Variants of a minibinder against bacterial glycine cleavage system H protein

Target sequence (H protein): MNIPAELKYSKEHEWVKVEGNRATIGITDFAQESLGDIVFVELPAVGDELEREETFGVVESVKTASDLYSPVSGKVVEINEEPVDSPEVVNQDPYGKGWMIVIEMTEPAQLDDLMTSEQYKAMVEEGN

Starting binder sequence (78 residues): GFEAVVREAERFFEEVARGSGYSREFAEQIEFFRDLVERLTRRVREERDPGERERKERKYSRAFLRAMRILREKQAQQ

Modelled complex:
Amino acid sequence: MNIPAELKYSKEHEWVKVEGNRATIGITDFAQESLGDIVFVELPAVGDELEREETFGVVESVKTASDLYSPVSGKVVEINEEPVDSPEVVNQDPYGKGWMIVIEMTEPAQLDDLMTSEQYKAMVEEGN
Amino acid sequence: GFEAVVREAERFFEEVARGSGYSREFAEQIEFFRDLVERLTRRVREERDPGERERKERKYSRAFLRAMRILREKQAQQ
Repeated sequence: MNIPAELKYSKEHEWVKVEGNRATIGITDFAQESLGDIVFVELPAVGDELEREETFGVVESVKTASDLYSPVSGKVVEINEEPVDSPEVVNQDPYGKGWMIVIEMTEPAQLDDLMTSEQYKAMVEEGN
Repeated sequence: GFEAVVREAERFFEEVARGSGYSREFAEQIEFFRDLVERLTRRVREERDPGERERKERKYSRAFLRAMRILREKQAQQ
């Protein structure tokens, strides 16, 4: 199970990569493996404003559906069309080509409530 | 178009229904996909804006075709 050390993680299995005041968001390797073969991804529009823990999209596989939750509050400044056009990239490369949205954070202090890679790993292993 | 893809999904469900020996997991995936087709087809039919309906039709057609491809591969492994 791949859990990059430089990212931050939510309890809903989203990862966050911080670059200045911007956050890139996707789902973890654990999440994509749990979902199975992804067939449908729905993402927000550029300009949408998100509150922390608000749904920003949906992922559906051949066996289940899962809402996508924003780990932090912010405004959507970029979306990745590749998961929408070719959902399998989320299974193949969840931390790379499988990224989903970039938001400009309105409350960066919220990052302090997210888990480190070690905390997330402990949570996932405890649940197994 | 979209209605043709929906009819293709219906034919796929009929084909699966005539088969036997499928695992419990595969059967559950078929039922989940049937529910997905029903839910997303309803969204298309309830959408009153022609432009949004067309966007949904294209997106959902792609999802149904991909799901059928995946499930046919799993069917072959049964």

The site on the target centred on two strand segments, one carrying Val39, Phe40 and Glu42, the other running from Glu60 to Ala65 with Val62 and Lys63 in a loop. Target Asp37 lay in another loop, and Val84, Asp85, Pro87 and Glu88 were helical. The binder met this mix of hydrophobic and acidic side chains with helices 2 and 3. Nothing was measured experimentally; all structures and binding effects were computational predictions. Each edit was made on the best design so far, called the reference, which at first was the starting binder.

Trial 1. The R62K variant was predicted to bind on par with the reference and was not kept. On helix 3, Arg62 had formed a salt bridge with target Asp85, which the shorter lysine hardly reached. Binder Lys59 and Lys74 also lost their salt bridges, perhaps offset by new contacts from Arg55 to target Glu81 and Lys59 to target Val84.

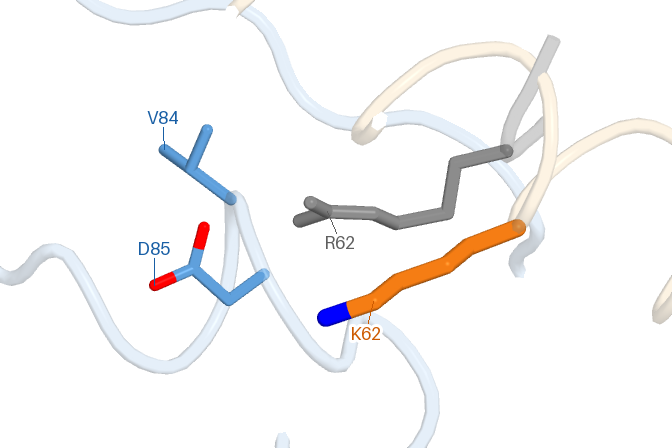
R62K near target Val84 and Asp85, with the old side chain gray, the new one orange and target residues blue. Throughout, dashed lines are the polar contacts of just the one model drawn; the description keeps to bonds found in a majority of the models.

Trial 2. Scoring placed L36K far below the reference in predicted binding. Leu36, on helix 2, had only grazed target Val39 and Glu60, whereas lysine made a salt bridge to Glu60 and a hydrogen bond to the target Ser61 backbone. These gains did not explain the result; burying a charge may have cost more than they returned.

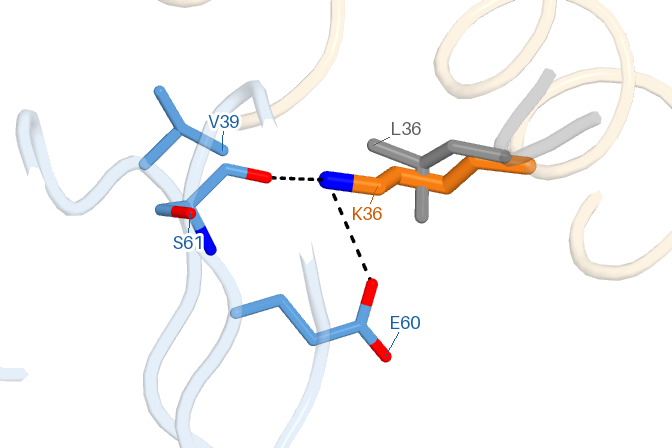
L36K with target Val39, Glu60 and Ser61.

Trial 3. Carrying F32Y, the binder was expected to bind about as well as the reference, which stayed unchanged. Phe32, on helix 2, had lain across target Val62 through Ala65. Tyrosine kept most of that packing and added hydrogen bonds to target Glu60 and the Thr64 and Ala65 backbone, possibly just repaying the cost of removing its hydroxyl from water.

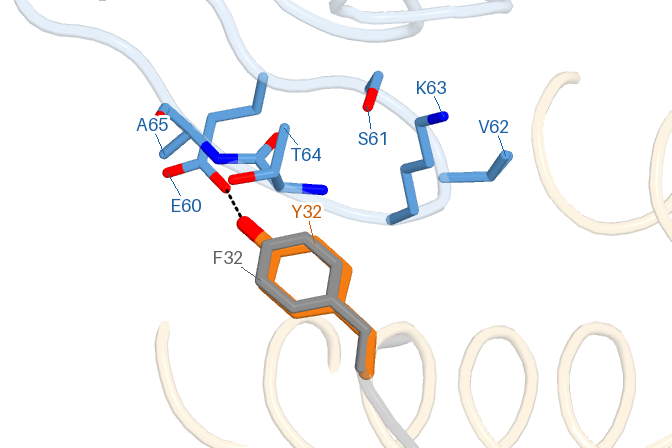
F32Y beside target residues Glu60 through Ala65.

Trial 4. With L36N, the modelled result was a loss of binding. Asparagine replaced leucine's light contacts with a hydrogen bond to target Glu60, while binder Lys74 lost its salt bridge to target Asp37. Both polar replacements had fared worse, suggesting that position 36 suited a hydrophobic side chain.

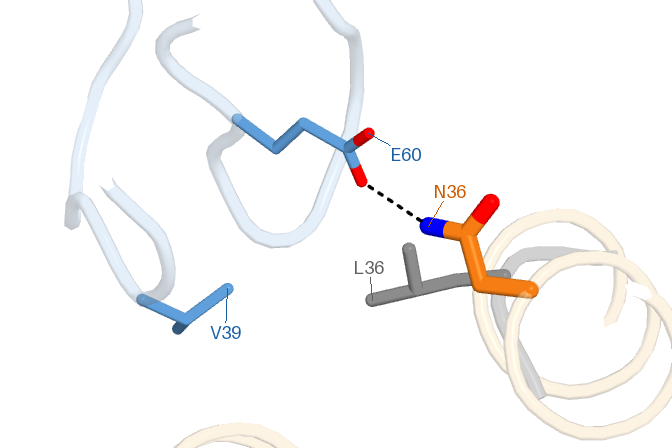
L36N with target Val39 and Glu60.

Trial 5. Computed binding of the F32D variant was far weaker than that of the reference. The ring that had covered target Val62 through Ala65 was gone, and the complex could not be modelled reliably. Aspartate probably both gave up packing and brought a negative charge close to target Glu60.

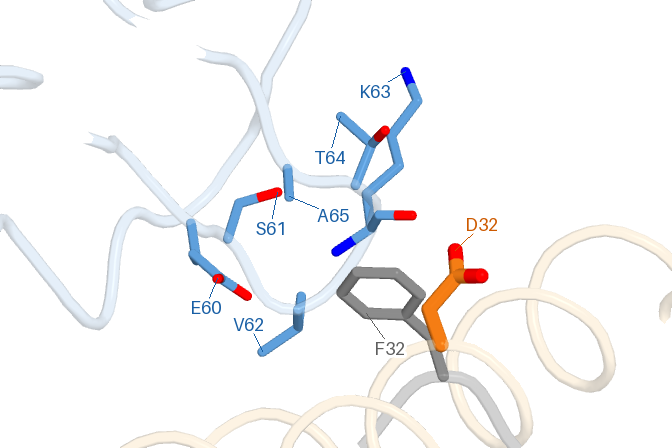
F32D beside target residues Glu60 through Ala65.

Trial 6. The prediction put A67W far below the reference. Ala67, on helix 3, had rested against target Val39; with tryptophan, no dependable binding arrangement emerged. The large ring system probably could not fit a space suited to a methyl group.

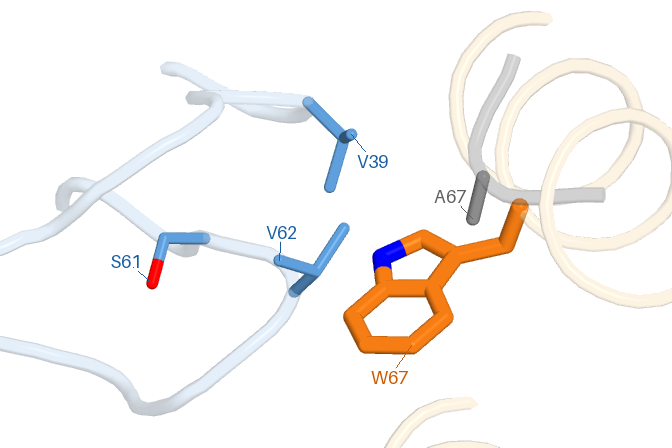
A67W with target Val39, Ser61 and Val62.

Trial 7. Carrying R39Q, the design was predicted to be a weaker binder than the reference. Arg39, on helix 2, had paired with target Glu60, but the shorter, neutral glutamine held no lasting contact. The salt bridge from binder Lys74 to target Asp37 also disappeared. Reduced charge pairing was the likely cause.

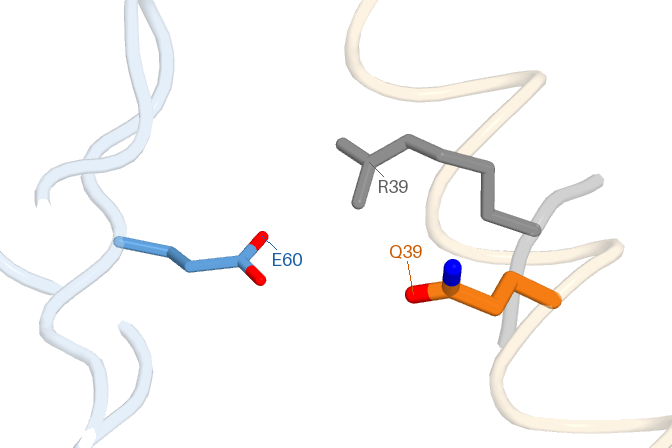
R39Q with target Glu60.

Trial 8. Taking on A63I brought a large loss of predicted binding. Ala63, on helix 3, had sat against target Phe40, whereas isoleucine leaned on target Val39. Binder Lys59 and Tyr60 came away from Phe40, and Lys59 from target Glu42, despite new contacts at target Val84 and Asp85. The added bulk seemed to disturb the fit around Phe40.

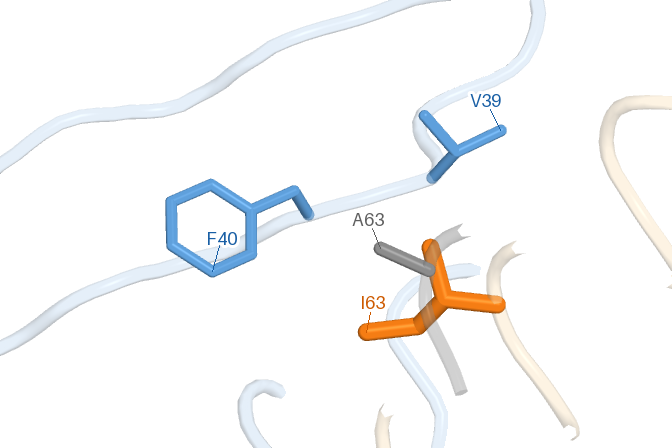
A63I with target Val39 and Phe40.

Trial 9. The A67Y variant was computed to bind much more weakly than the reference. Where alanine had fitted against target Val39, tyrosine left the binder's placement uncertain. As with tryptophan, crowding was the likely reason.

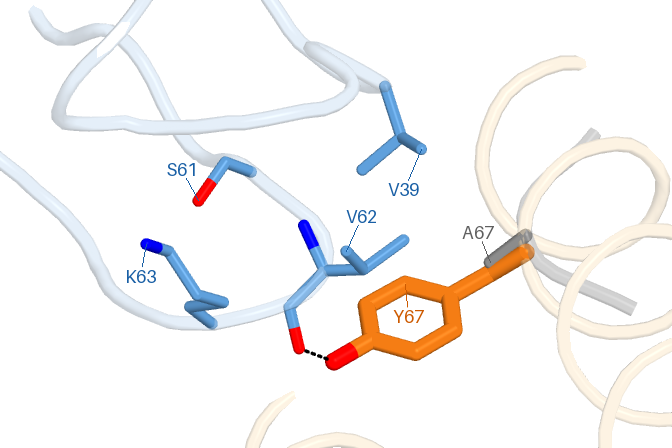
A67Y with target Val39, Ser61, Val62 and Lys63.

Trial 10. Scoring left A67V far below the reference in modelled binding. Valine kept alanine's contact with target Val39, but binder Leu71 lost its hold on target Val62. Even a modest enlargement appeared too much here, and valine's poorer helix propensity may have contributed.

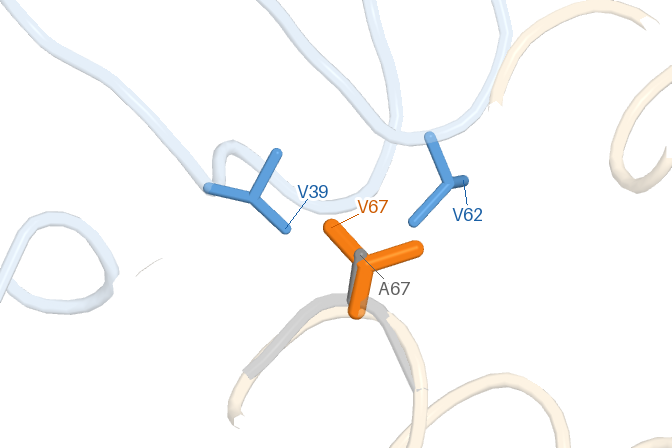
A67V with target Val39 and Val62.

Trial 11. With I70F, the design was expected to be a far weaker binder than the reference. Ile70, on helix 3, had nestled against target Asp37 and Val62, and phenylalanine gave no trustworthy model of the complex. Shape apparently mattered here as well as hydrophobicity.

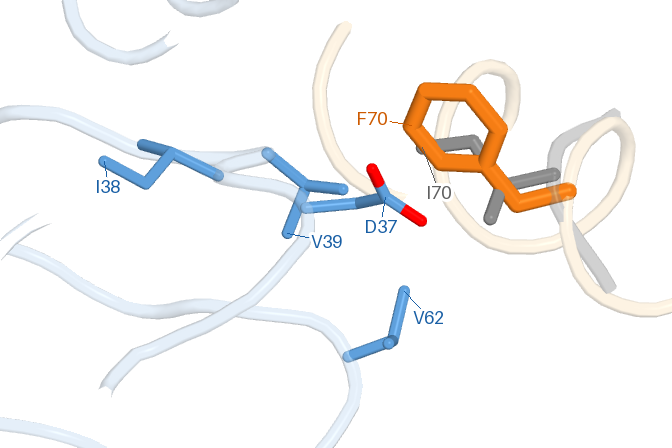
I70F with target Asp37, Ile38, Val39 and Val62.

Trial 12. Introducing A63S improved predicted binding, and this variant became the reference. Alanine's contact with target Phe40 gave way to a hydrogen bond from serine to the target Val39 backbone. Binder Lys59 gained target Val84 while losing Glu42, and binder Lys74 lost target Asp37. Serine was probably small enough to reach the backbone without the crowding inferred for isoleucine.

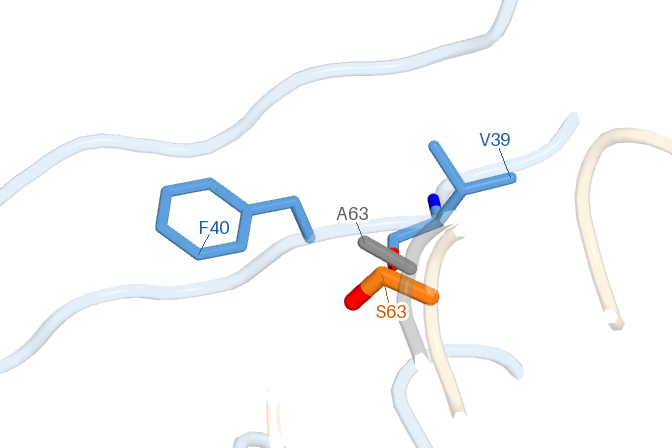
A63S with target Val39 and Phe40.

Trial 13. The F32Y variant, now built with Ser63, was predicted to bind more weakly than the reference. Tyrosine again touched target Val62 through Thr64 and hydrogen bonded to Glu60, but it lost phenylalanine's contact with Ala65 and made neither backbone hydrogen bond seen in trial 3. That may explain why a previously neutral edit was now unfavorable.

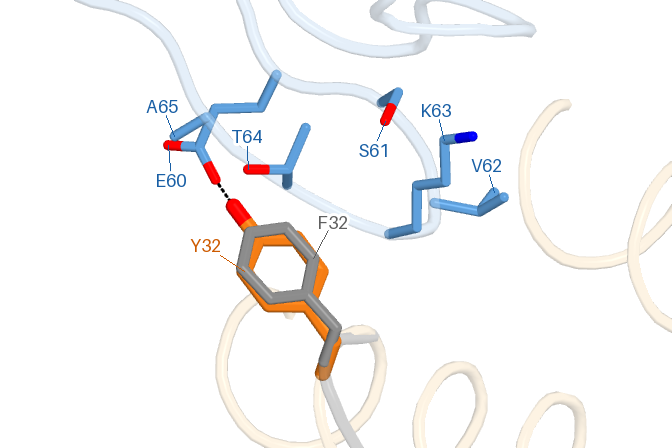
F32Y with target residues Glu60 through Ala65.

Trial 14. Computation ranked L71A below the reference. Leu71, on helix 3, had pressed against target Val62, and alanine made no persistent target contact. Shortening the side chain probably left part of that hydrophobic loop residue uncovered.

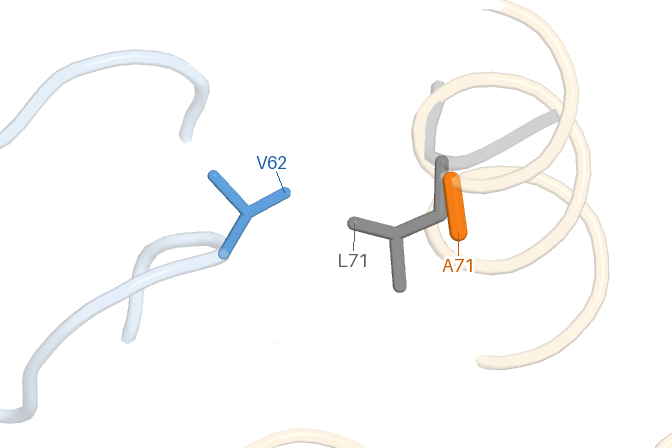
L71A with target Val62.

Trial 15. Carrying R66L, the design was predicted to be a stronger binder and became the reference. Arg66, on helix 3, had touched target Val39, formed a salt bridge with Glu88 and hydrogen bonded to the Ile38 backbone. Leucine kept just the packing against Val39. The contacts alone did not explain the gain, though leucine may have covered this hydrophobic surface at a lower cost in desolvation and flexibility.

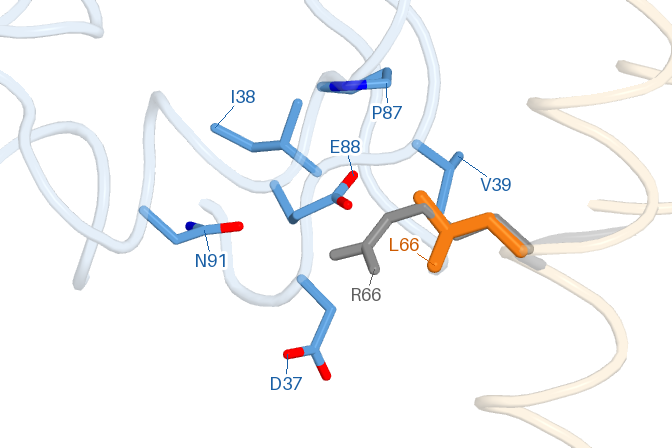
R66L with target Ile38, Val39, Pro87 and Glu88.

Trial 16. The modelled result of L66V was a large loss of binding, so Leu66 was retained. Leucine had packed against target Val39, which the shorter valine scarcely reached. Hydrophobic character without enough reach seemed insufficient.

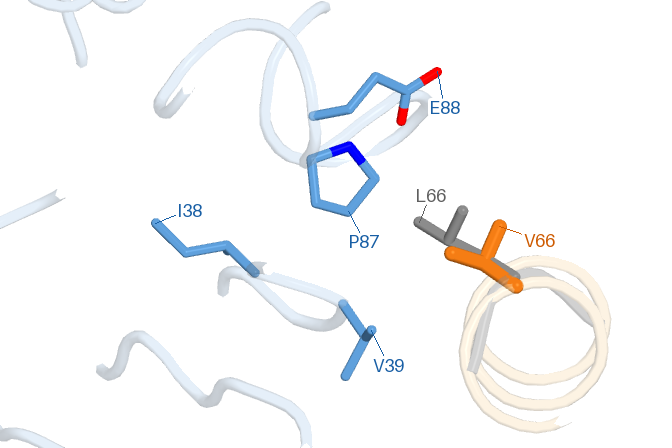
L66V with target Ile38, Val39, Pro87 and Glu88.

Trial 17. Computed binding of the K59I variant was stronger than that of the reference, and the edit was carried forward with Ser63 and Leu66. Lys59, on helix 3, had contacted target Phe40 and Val84 and hydrogen bonded to the Val41 backbone. Isoleucine retained only Val84. The contacts did not account for the gain; a neutral, hydrophobic side chain may simply have suited these nonpolar neighbors better.

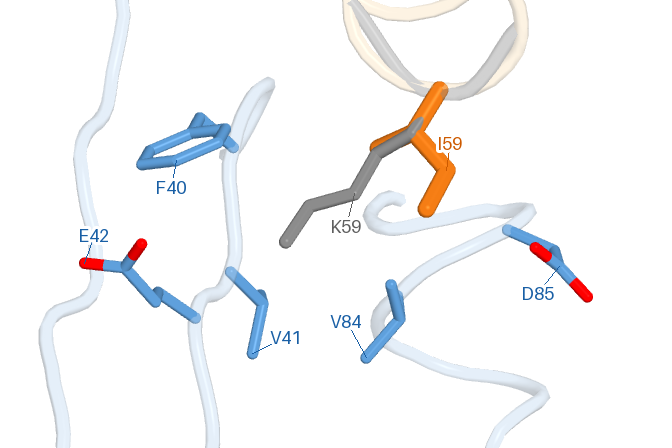
K59I with target Phe40, Val41, Glu42, Val84 and Asp85.

Trial 18. Scoring placed Q77S about level with the reference in predicted binding, and it was not kept. Near the end of helix 3, neither glutamine nor serine engaged the target consistently, which fitted a position outside the interface.

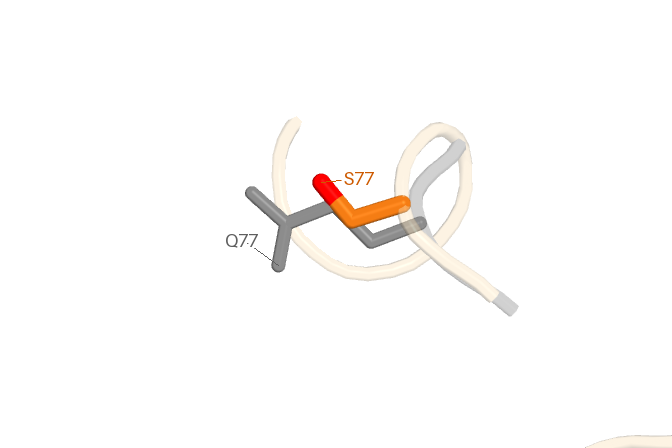
Q77S, with no target residue close enough to be drawn.

The best design overall was K59I+A63S+R66L. It was predicted to bind far better than the starting binder, and its interface was modelled with confidence.

Final binder sequence: GFEAVVREAERFFEEVARGSGYSREFAEQIEFFRDLVERLTRRVREERDPGERERKERIYSRSFLLAMRILREKQAQQ

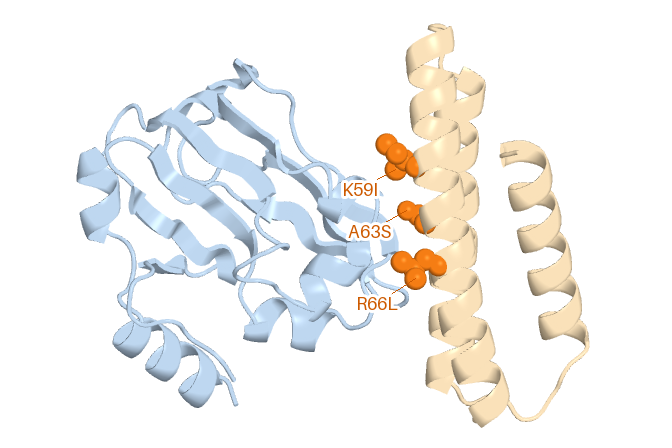
The final complex, with the target pale blue, the binder pale orange and side chains that differ from the start as orange spheres.

Against this target, the predictions favored close hydrophobic coverage flanked by charge pairs. On helix 2, binder Gln29 and Phe32 covered the target's Val62 and Lys63 loop, and Leu40 met target Phe40. On helix 3, binder Ile59 met target Val84, Tyr60 met Phe40, Leu66 met Val39 and Pro87, and Ile70 and Leu71 met Val62. Binder Arg39, Arg43 and Arg62 paired with target Glu60, Glu42 and Asp85, respectively, although Arg43, like Gln29, Leu40 and Tyr60, was never varied.

In the binder, the predictions favored phenylalanine at 32, arginine at 39, aliphatic side chains at 36, 59, 66, 70 and 71, and small residues at 63 and 67: serine for the backbone hydrogen bond and alanine against target Val39. They disfavored bulk at 63 and 67, phenylalanine at 70, aspartate at 32, polar residues at 36, and side chains shorter than leucine at 66 and 71. An added hydrogen bond or salt bridge was not by itself a sign of better predicted binding.